Mutations in a minibinder against bacterial glycine cleavage system H protein

Target, the H protein: MKKFSKEHQWIEVAGDKGRMGITKYAAEQLGDIVYLELPSVGEQTTAGEPMALVESVKSTSDIYAPVSGEVLEVNEALGDAPELLNGNPEGDAWIAKLKLDHPGELDDLMTEEEYLAFVKEAN

Starting binder, 84 residues: SSPRHQRRQQRMLRPAVRELIRIVQKILASAEAGNQGKVRAFTAELNRKAAEGAGKLDAKHRKKLLGVKAPFDKVLERRIKALQ

Co-folded model of the target and the binder:
Amino acid sequence: MKKFSKEHQWIEVAGDKGRMGITKYAAEQLGDIVYLELPSVGEQTTAGEPMALVESVKSTSDIYAPVSGEVLEVNEALGDAPELLNGNPEGDAWIAKLKLDHPGELDDLMTEEEYLAFVKEAN
Amino acid sequence: SSPRHQRRQQRMLRPAVRELIRIVQKILASAEAGNQGKVRAFTAELNRKAAEGAGKLDAKHRKKLLGVKAPFDKVLERRIKALQ
Repeated sequence: MKKFSKEHQWIEVAGDKGRMGITKYAAEQLGDIVYLELPSVGEQTTAGEPMALVESVKSTSDIYAPVSGEVLEVNEALGDAPELLNGNPEGDAWIAKLKLDHPGELDDLMTEEEYLAFVKEAN
Repeated sequence: SSPRHQRRQQRMLRPAVRELIRIVQKILASAEAGNQGKVRAFTAELNRKAAEGAGKLDAKHRKKLLGVKAPFDKVLERRIKALQ
């Protein structure tokens, strides 16, 4: 199951675990990404609160947690090559894997169809 | 090192990275304006400020700061080449 936030994060969930990242739209709006602050493994996230930081030539943006949970794994390749987020942000350039503390929080997130409509209306 | 020390180092690292990004913006603006003298001057400043920032950090965070060179070089090469 894949869900999207209004802050332009995605999460793909199987059971009580999910992997998350930024959407293609977010990566496009940031432009050339040059630095990423990954969360720490074992860190707790809170839905809607910052969990990571991305810097581009154009701007700085917080990356917000789509759900509350524990960081199980981070994509270490992004530490060395943050520009991977400009190429495949919804695939190989995932940011973190989380154990969900509150799976019901997924009901507050958008489906892909709802997210695409949301992005279209915001432009 | 302790969790408190690591948080302090990260708080020092963020503004150092942002300072380097602002210099990259100046390099790009100078290149767009055709001012090669300023491109060279801001490139030298980028290298100086990276070394200064690195000197204030522990070895782990120094490596992170100096590691931004590769993504910065990629952006600069691509964007400047696009300007002809």

The site has a hydrophobic centre, formed by target V34, Y35, L53 and V57, with target P82 nearby. Around it lie the target's acidic D32, E37, E55 and E83. The binder meets this surface with helices 1 and 3. All structures and binding effects described here are computed, not measured.

Each mutant is made from the current lead, the best design so far, and compared with it. Residues belong to the binder unless marked as the target's.

The first mutant carries Q10L in helix 1, where the glutamine hydrogen-bonds to target Y35 and E37. Given Q10L, the model would expect greatly diminished binding. No reliable bound structure emerges. Leucine cannot make those hydrogen bonds, which may matter in the starting design.

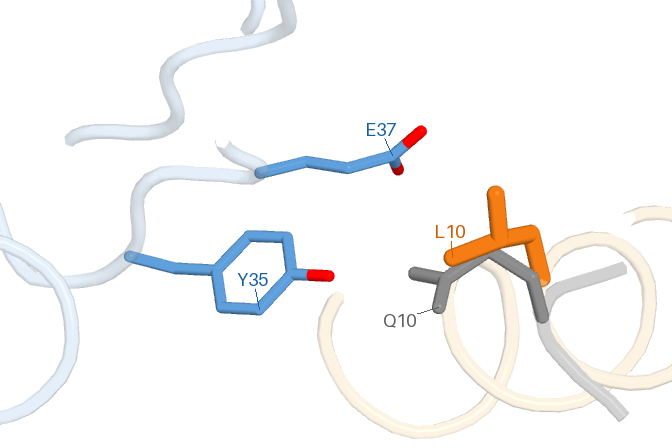
Q10L beside target Y35 and E37, with the old side chain gray, the new one orange and target residues blue. Each close-up shows one of several predicted models, with close polar atoms joined by dashes; the discussion ignores those that don't recur across predictions.

Q9H changes the neighbouring glutamine, which has no lasting contact with the target. The binder bearing Q9H is predicted to engage the target more tightly, and it becomes the current lead. The histidine makes no lasting contact either, and Q10 loses its packing against target E37, so the contacts do not explain the gain.

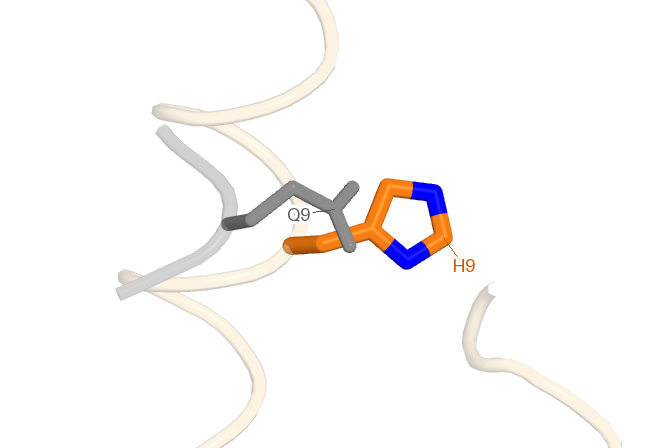
Q9H, with no target residue near enough to draw.

A44R replaces a helix 2 alanine that lies off the interface. According to the prediction, it makes the binder worse at holding the target, and A44 stays. The arginine also stays clear of the target, leaving the cause unknown.

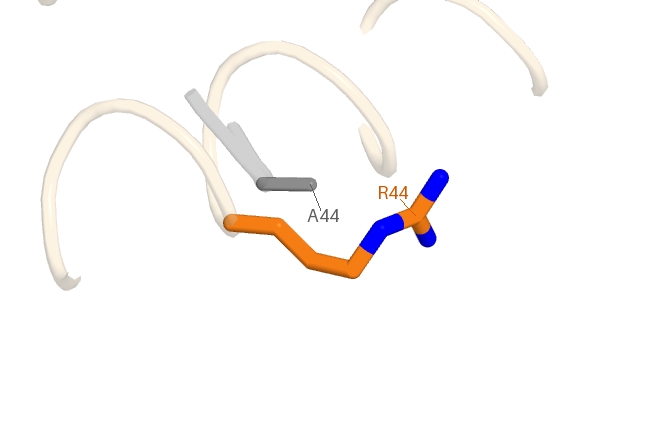
A44R, with no target residue in range.

K49A shortens another helix 2 residue with no steady target partner. With K49A, the modelled complex seems more tightly bound, and the mutation joins Q9H in the current lead. No contact changes. Alanine's preference for helices might steady the fold.

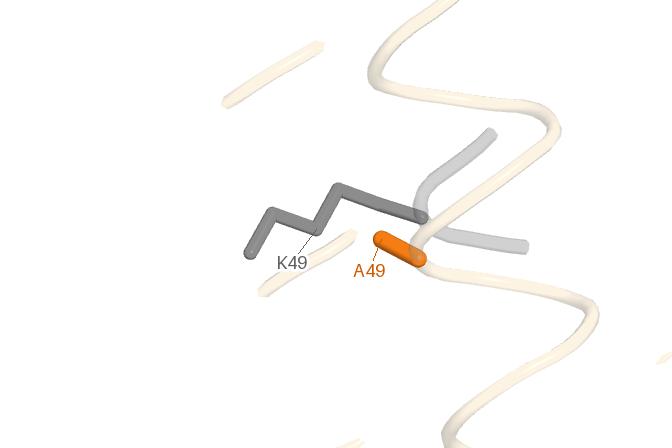
K49A, with no target residue close by.

The next mutant combines Q10L, K56R and F72L. Q10 hydrogen-bonds to target E37, K56 in helix 2 is off the interface, and F72 in helix 3 rests on target V34. In the presence of these mutations, predicted binding appears diminished, and the set is dropped. L10 only grazes target Y35 and E37, while L72 still meets target V34. V68 gains target V34 and Y35, and V75 gains target V57, but P71 and K74 let go of target P82 and E83. The losses may outweigh the gains, though no single mutation can be blamed.

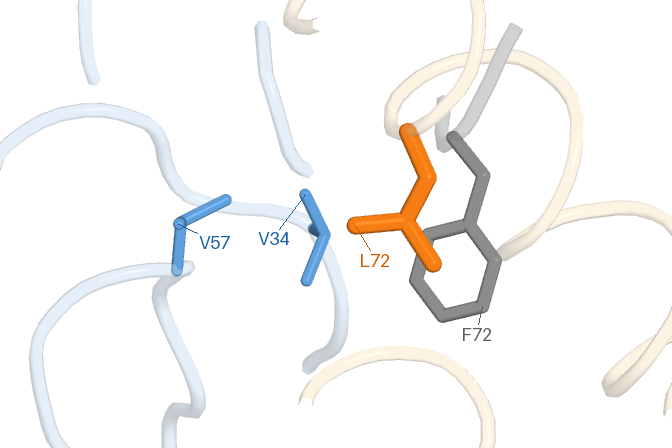
F72L with target V34 and V57.

V75H alters a helix 3 valine that lies against target D32. Given V75H, the model would expect much weaker binding, so the valine stays. The mutant cannot be placed on the target with confidence. A larger, polar ring may not fit the space available.

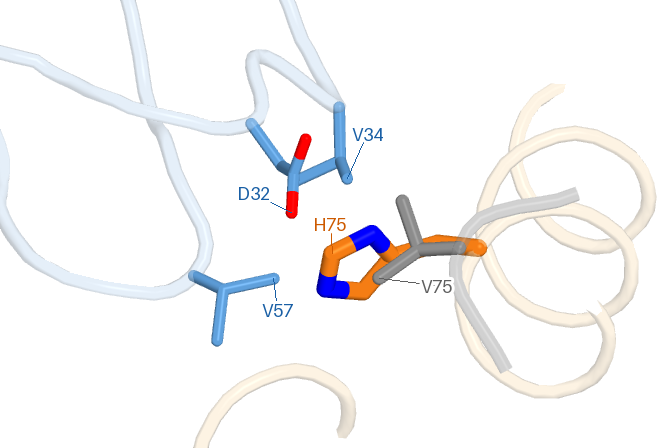
V75H laid onto the earlier design's pose, with target D32, V34 and V57.

P15K, P71L and F72L come together. P15 in helix 1 has no steady contact, P71 in helix 3 touches target V34 and P82, and F72 touches target V34. The binder bearing all three is predicted to engage the target far more tightly, and it becomes the current lead. L71 reaches target V34, P82 and E83, L72 keeps target V34, and V68 settles onto target V34 and Y35. K74 loses its salt bridge to target E83, and R14 its packing against target E37. Replacing two prolines may regularize the helices while the leucines cover the hydrophobic centre, but the credit belongs to the set.

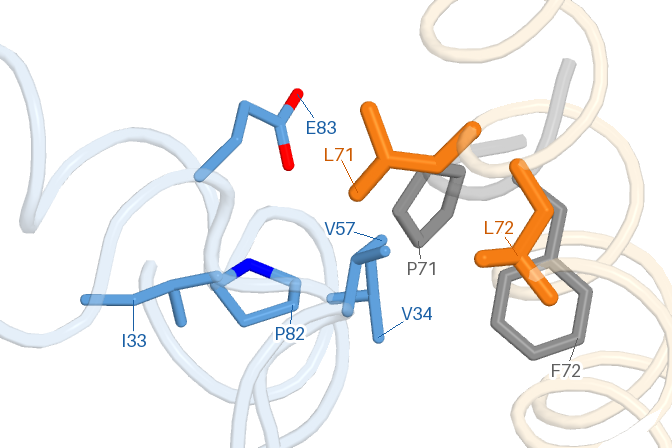
P71L and F72L among target I33, V34, V57, P82 and E83.

Q10K puts a positive charge where glutamine touches and hydrogen-bonds to target E37. According to the prediction, the binder is about as good at holding the target as before, and Q10 stays. The lysine forms a salt bridge with target E37, apparently an even trade for the hydrogen bond.

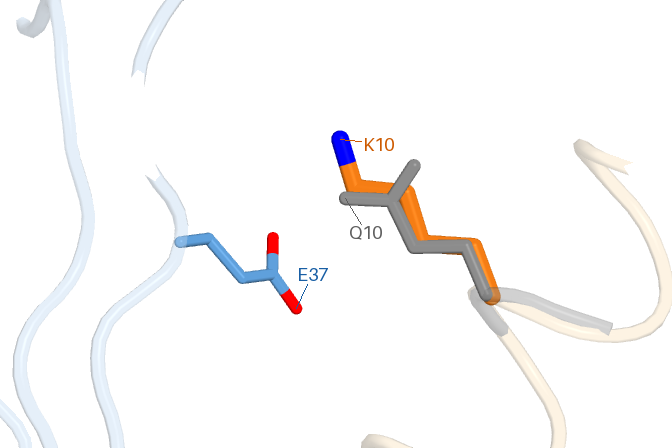
Q10K beside target E37.

Q10L is now made in the current lead, again removing the amide that bonds to target E37. With Q10L, the computed complex seems about as tightly bound, and the lead is unchanged. Leucine lies against target E37, and R14 shifts its packing from target L53 to E37. The same mutation was very costly at the start, which suggests that the improved binder depends less on this hydrogen bond.

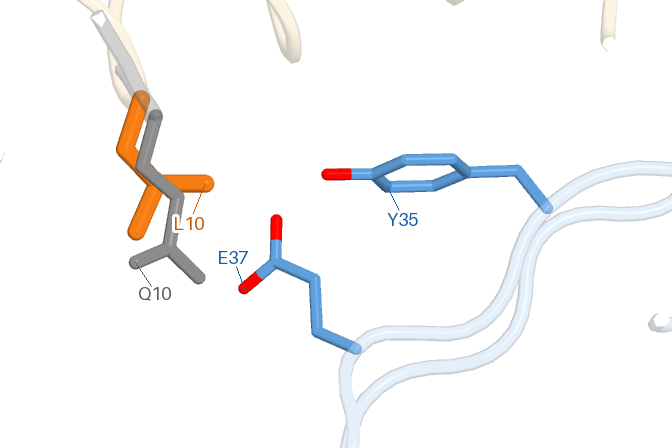
Q10L with target Y35 and E37.

V68Y, V75I and R78N all fall in helix 3. V68 covers target V34 and Y35, V75 touches target D32, and R78 forms a salt bridge with that aspartate. In their presence, predicted binding appears sharply diminished, and none is kept. Y68 leaves target V34, touching target Y35 and P82 and hydrogen-bonding to the backbone of target G79. I75 adds target V57, while N78 has no partner. The lost salt bridge or reduced cover of target V34 could be responsible.

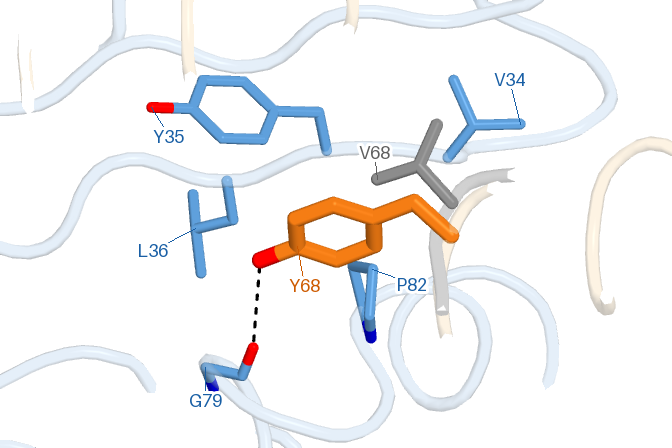
V68Y with target V34, Y35, L36, G79 and P82.

Another mutant carries R14P, L72Y and R79E. R14 pairs with target E37 and touches target L53, L72 sits on target V34, and R79 pairs with target D32. Given these mutations, the model would expect far poorer binding, and the lead stands. No dependable pose is found. A proline within helix 1, a bulky polar ring at the centre and an acid facing target D32 are all plausible causes.

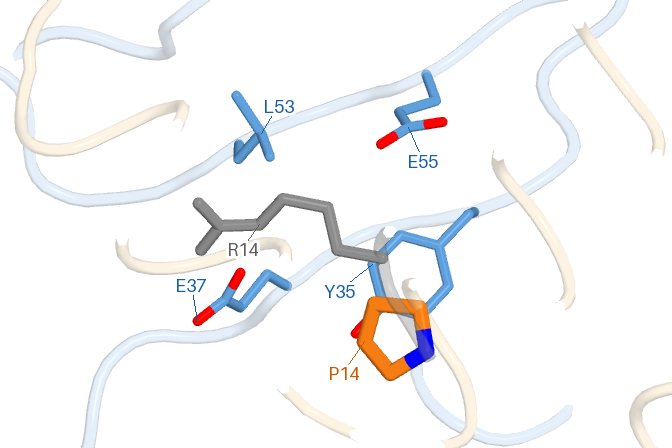
R14P with target Y35, E37, L53 and E55.

L13Y, L28Y and L72V replace three leucines: L13 lies on target Y35, L28 just brushes target V57, and L72 meets target V34. The binder bearing them is predicted to engage the target much less tightly than the current lead, and is set aside. Y28 reaches target V57 and K58, and V72 retains target V34, but Y13 hardly meets target Y35. Elsewhere in helix 1, I21 and Q25 gain contacts, while Q10 loses its hydrogen bond, R14 leaves target L53 and I21 leaves target V57. The larger rings may shift the helix, although their effect is not separated from that of L72V.

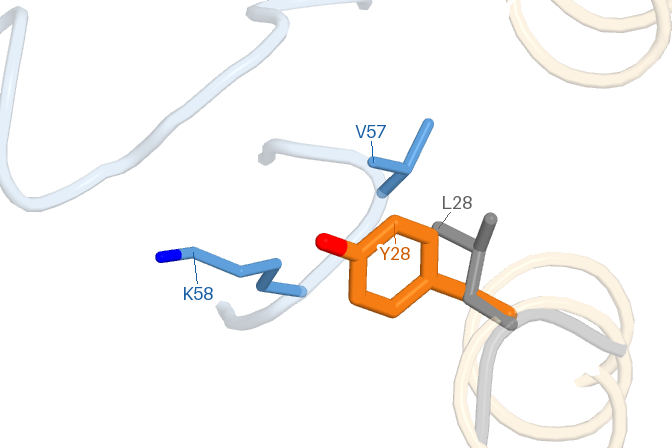
L28Y with target V57 and K58, the old binder laid onto the new pose.

Q10R, Q25R and A59P are tested together. Q10 bonds to target E37, Q25 in helix 1 bonds to the backbone of target V57, and A59 in helix 3 is off the interface. According to the prediction, they leave the binder's hold roughly unchanged, and they are not carried forward. R10 touches target E37 without the hydrogen bond, while R25 bonds to the backbone of target V57 and K58. Arginine seems able to take over as the donor at position 25.

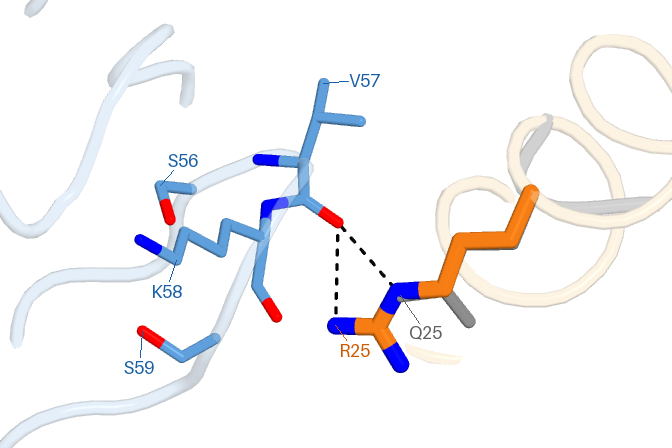
Q25R beside target S56, V57, K58 and S59.

T43Q changes a helix 2 threonine with no steady target contact. With T43Q, the modelled complex seems about as tightly bound, so T43 remains. The glutamine finds no partner either, and V68 slips off target V34 at no evident cost.

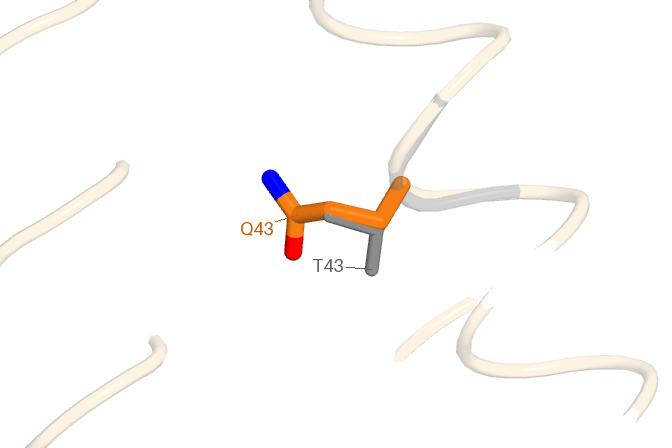
T43Q, with no target residue near enough to show.

Q10H, I21V and Q25Y run along helix 1. Q10 bonds to target E37, I21 rests on target V34 and V57, and Q25 bonds to the backbone of target V57. In the presence of all three, computed binding appears greatly diminished, and the lead is retained. H10 preserves the hydrogen bond, V21 trades target V34 for E55, and Y25 has no lasting contact. R14 and R18 also lose packing against target L53 and E55, respectively. The missing backbone bond may contribute, but this mutant cannot separate the causes.

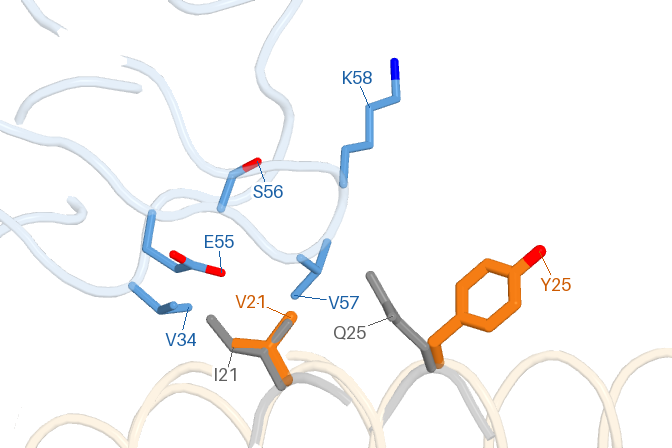
I21V and Q25Y with target V34, E55, S56, V57 and K58.

V24R replaces a helix 1 valine that only skims target V57. Given V24R, the model would expect much weaker binding, and V24 is kept. There is no trustworthy pose to inspect. A long, charged side chain may crowd this hydrophobic edge or disturb the binder's own packing.

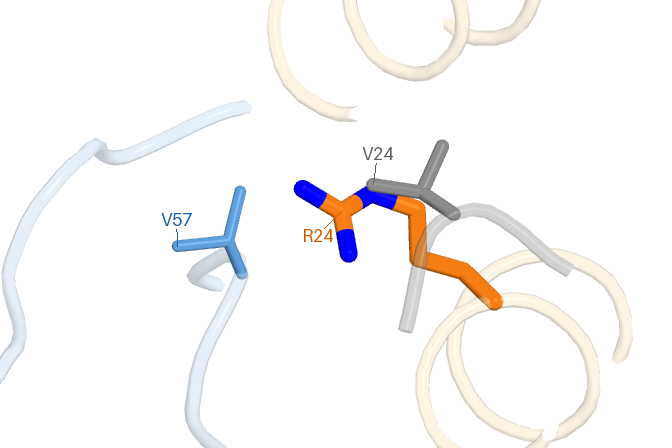
V24R near target V57.

R79V removes one of the two helix 3 arginines paired with target D32. The binder bearing R79V is predicted to engage the target about as tightly as the current lead, which stays in place. V79 makes no steady contact, V75 gains target V57, and R18 loses packing against target E55. R78 probably suffices as a partner for the aspartate.

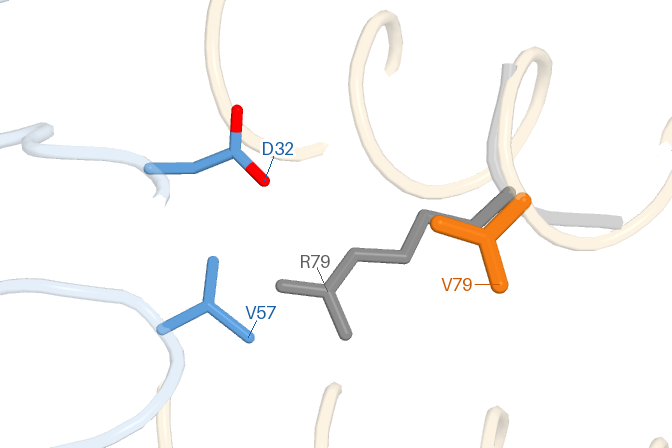
R79V with target D32 and V57.

Q25Y alone replaces the glutamine bonded to the backbone of target V57. According to the prediction, it makes the binder worse at holding the target, and it is dropped. The tyrosine merely brushes target V57, so the lost hydrogen bond is the likely cost. The decline is smaller than when Q10H and I21V accompany it.

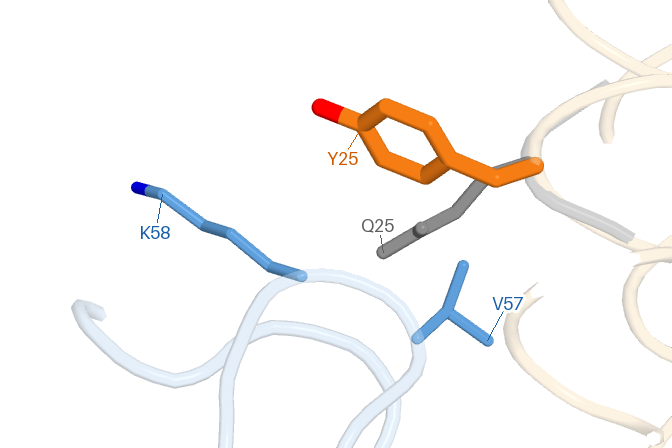
Q25Y beside target V57 and K58.

I21V alone trims the isoleucine resting on target V34 and V57. With I21V, the predicted complex seems about as tightly bound, and I21 stays. The valine touches target E55 and V57, and V17 gains packing against target E55 as R18 loses it. A smaller aliphatic residue appears sufficient when the rest of the helix is unchanged.

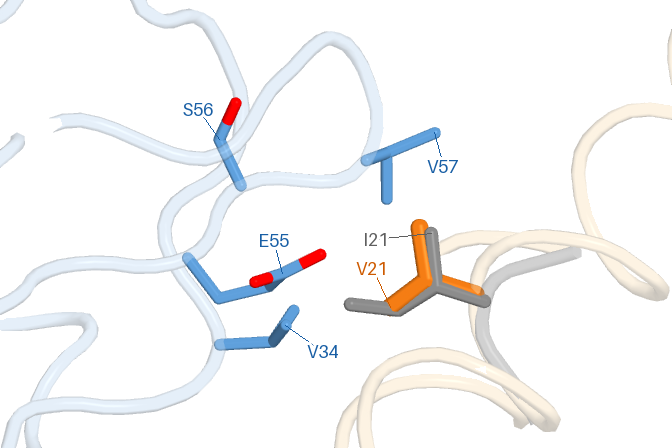
I21V with target V34, E55, S56 and V57.

The best design overall carries Q9H, P15K, K49A, P71L and F72L. It is predicted to bind far better than the starting binder, and its interface is modelled with confidence.

Final sequence: SSPRHQRRHQRMLRKAVRELIRIVQKILASAEAGNQGKVRAFTAELNRAAAEGAGKLDAKHRKKLLGVKALLDKVLERRIKALQ

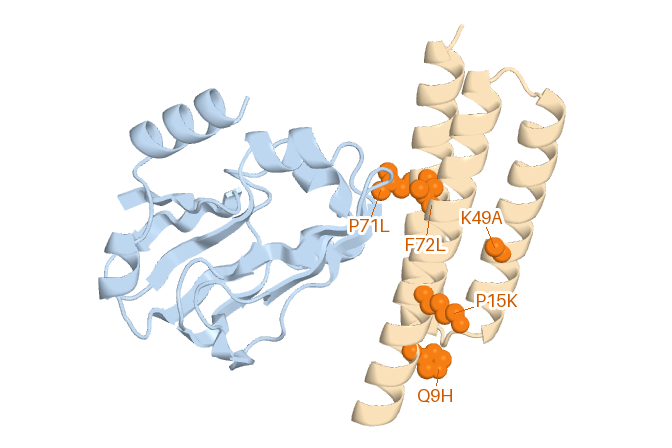
The final complex, with the target pale blue, the binder pale orange and side chains that differ from the start as orange spheres.

The predictions favor a binder that covers the target's hydrophobic centre with aliphatic side chains. L13, V17 and V68 lie on target Y35, while I21, V68, L71 and L72 surround target V34, with L71 extending to target P82 and E83. The largest gain comes with leucines at 71 and 72 and both helical prolines, P15 and P71, replaced.

Around that centre, the favored design sets arginines against the target's acids: R14 at target E37, R18 at target E55, and R78 and R79 at target D32, although R79 is dispensable by itself. Position 25 appears to want a flexible hydrogen-bond donor, glutamine or arginine, for the backbone of target V57. Position 10 accepts several side chains once the rest of the binder has improved, and positions off the interface can still shift predicted binding either way.

The predictions argue against arginine at 24 or 44, tyrosine at 25 and histidine at 75. They also disfavor the combinations that put tyrosines in place of aliphatic interface residues, including those that remove R78 or add proline at 14 and an acid opposite target D32, though the individual causes there are unresolved.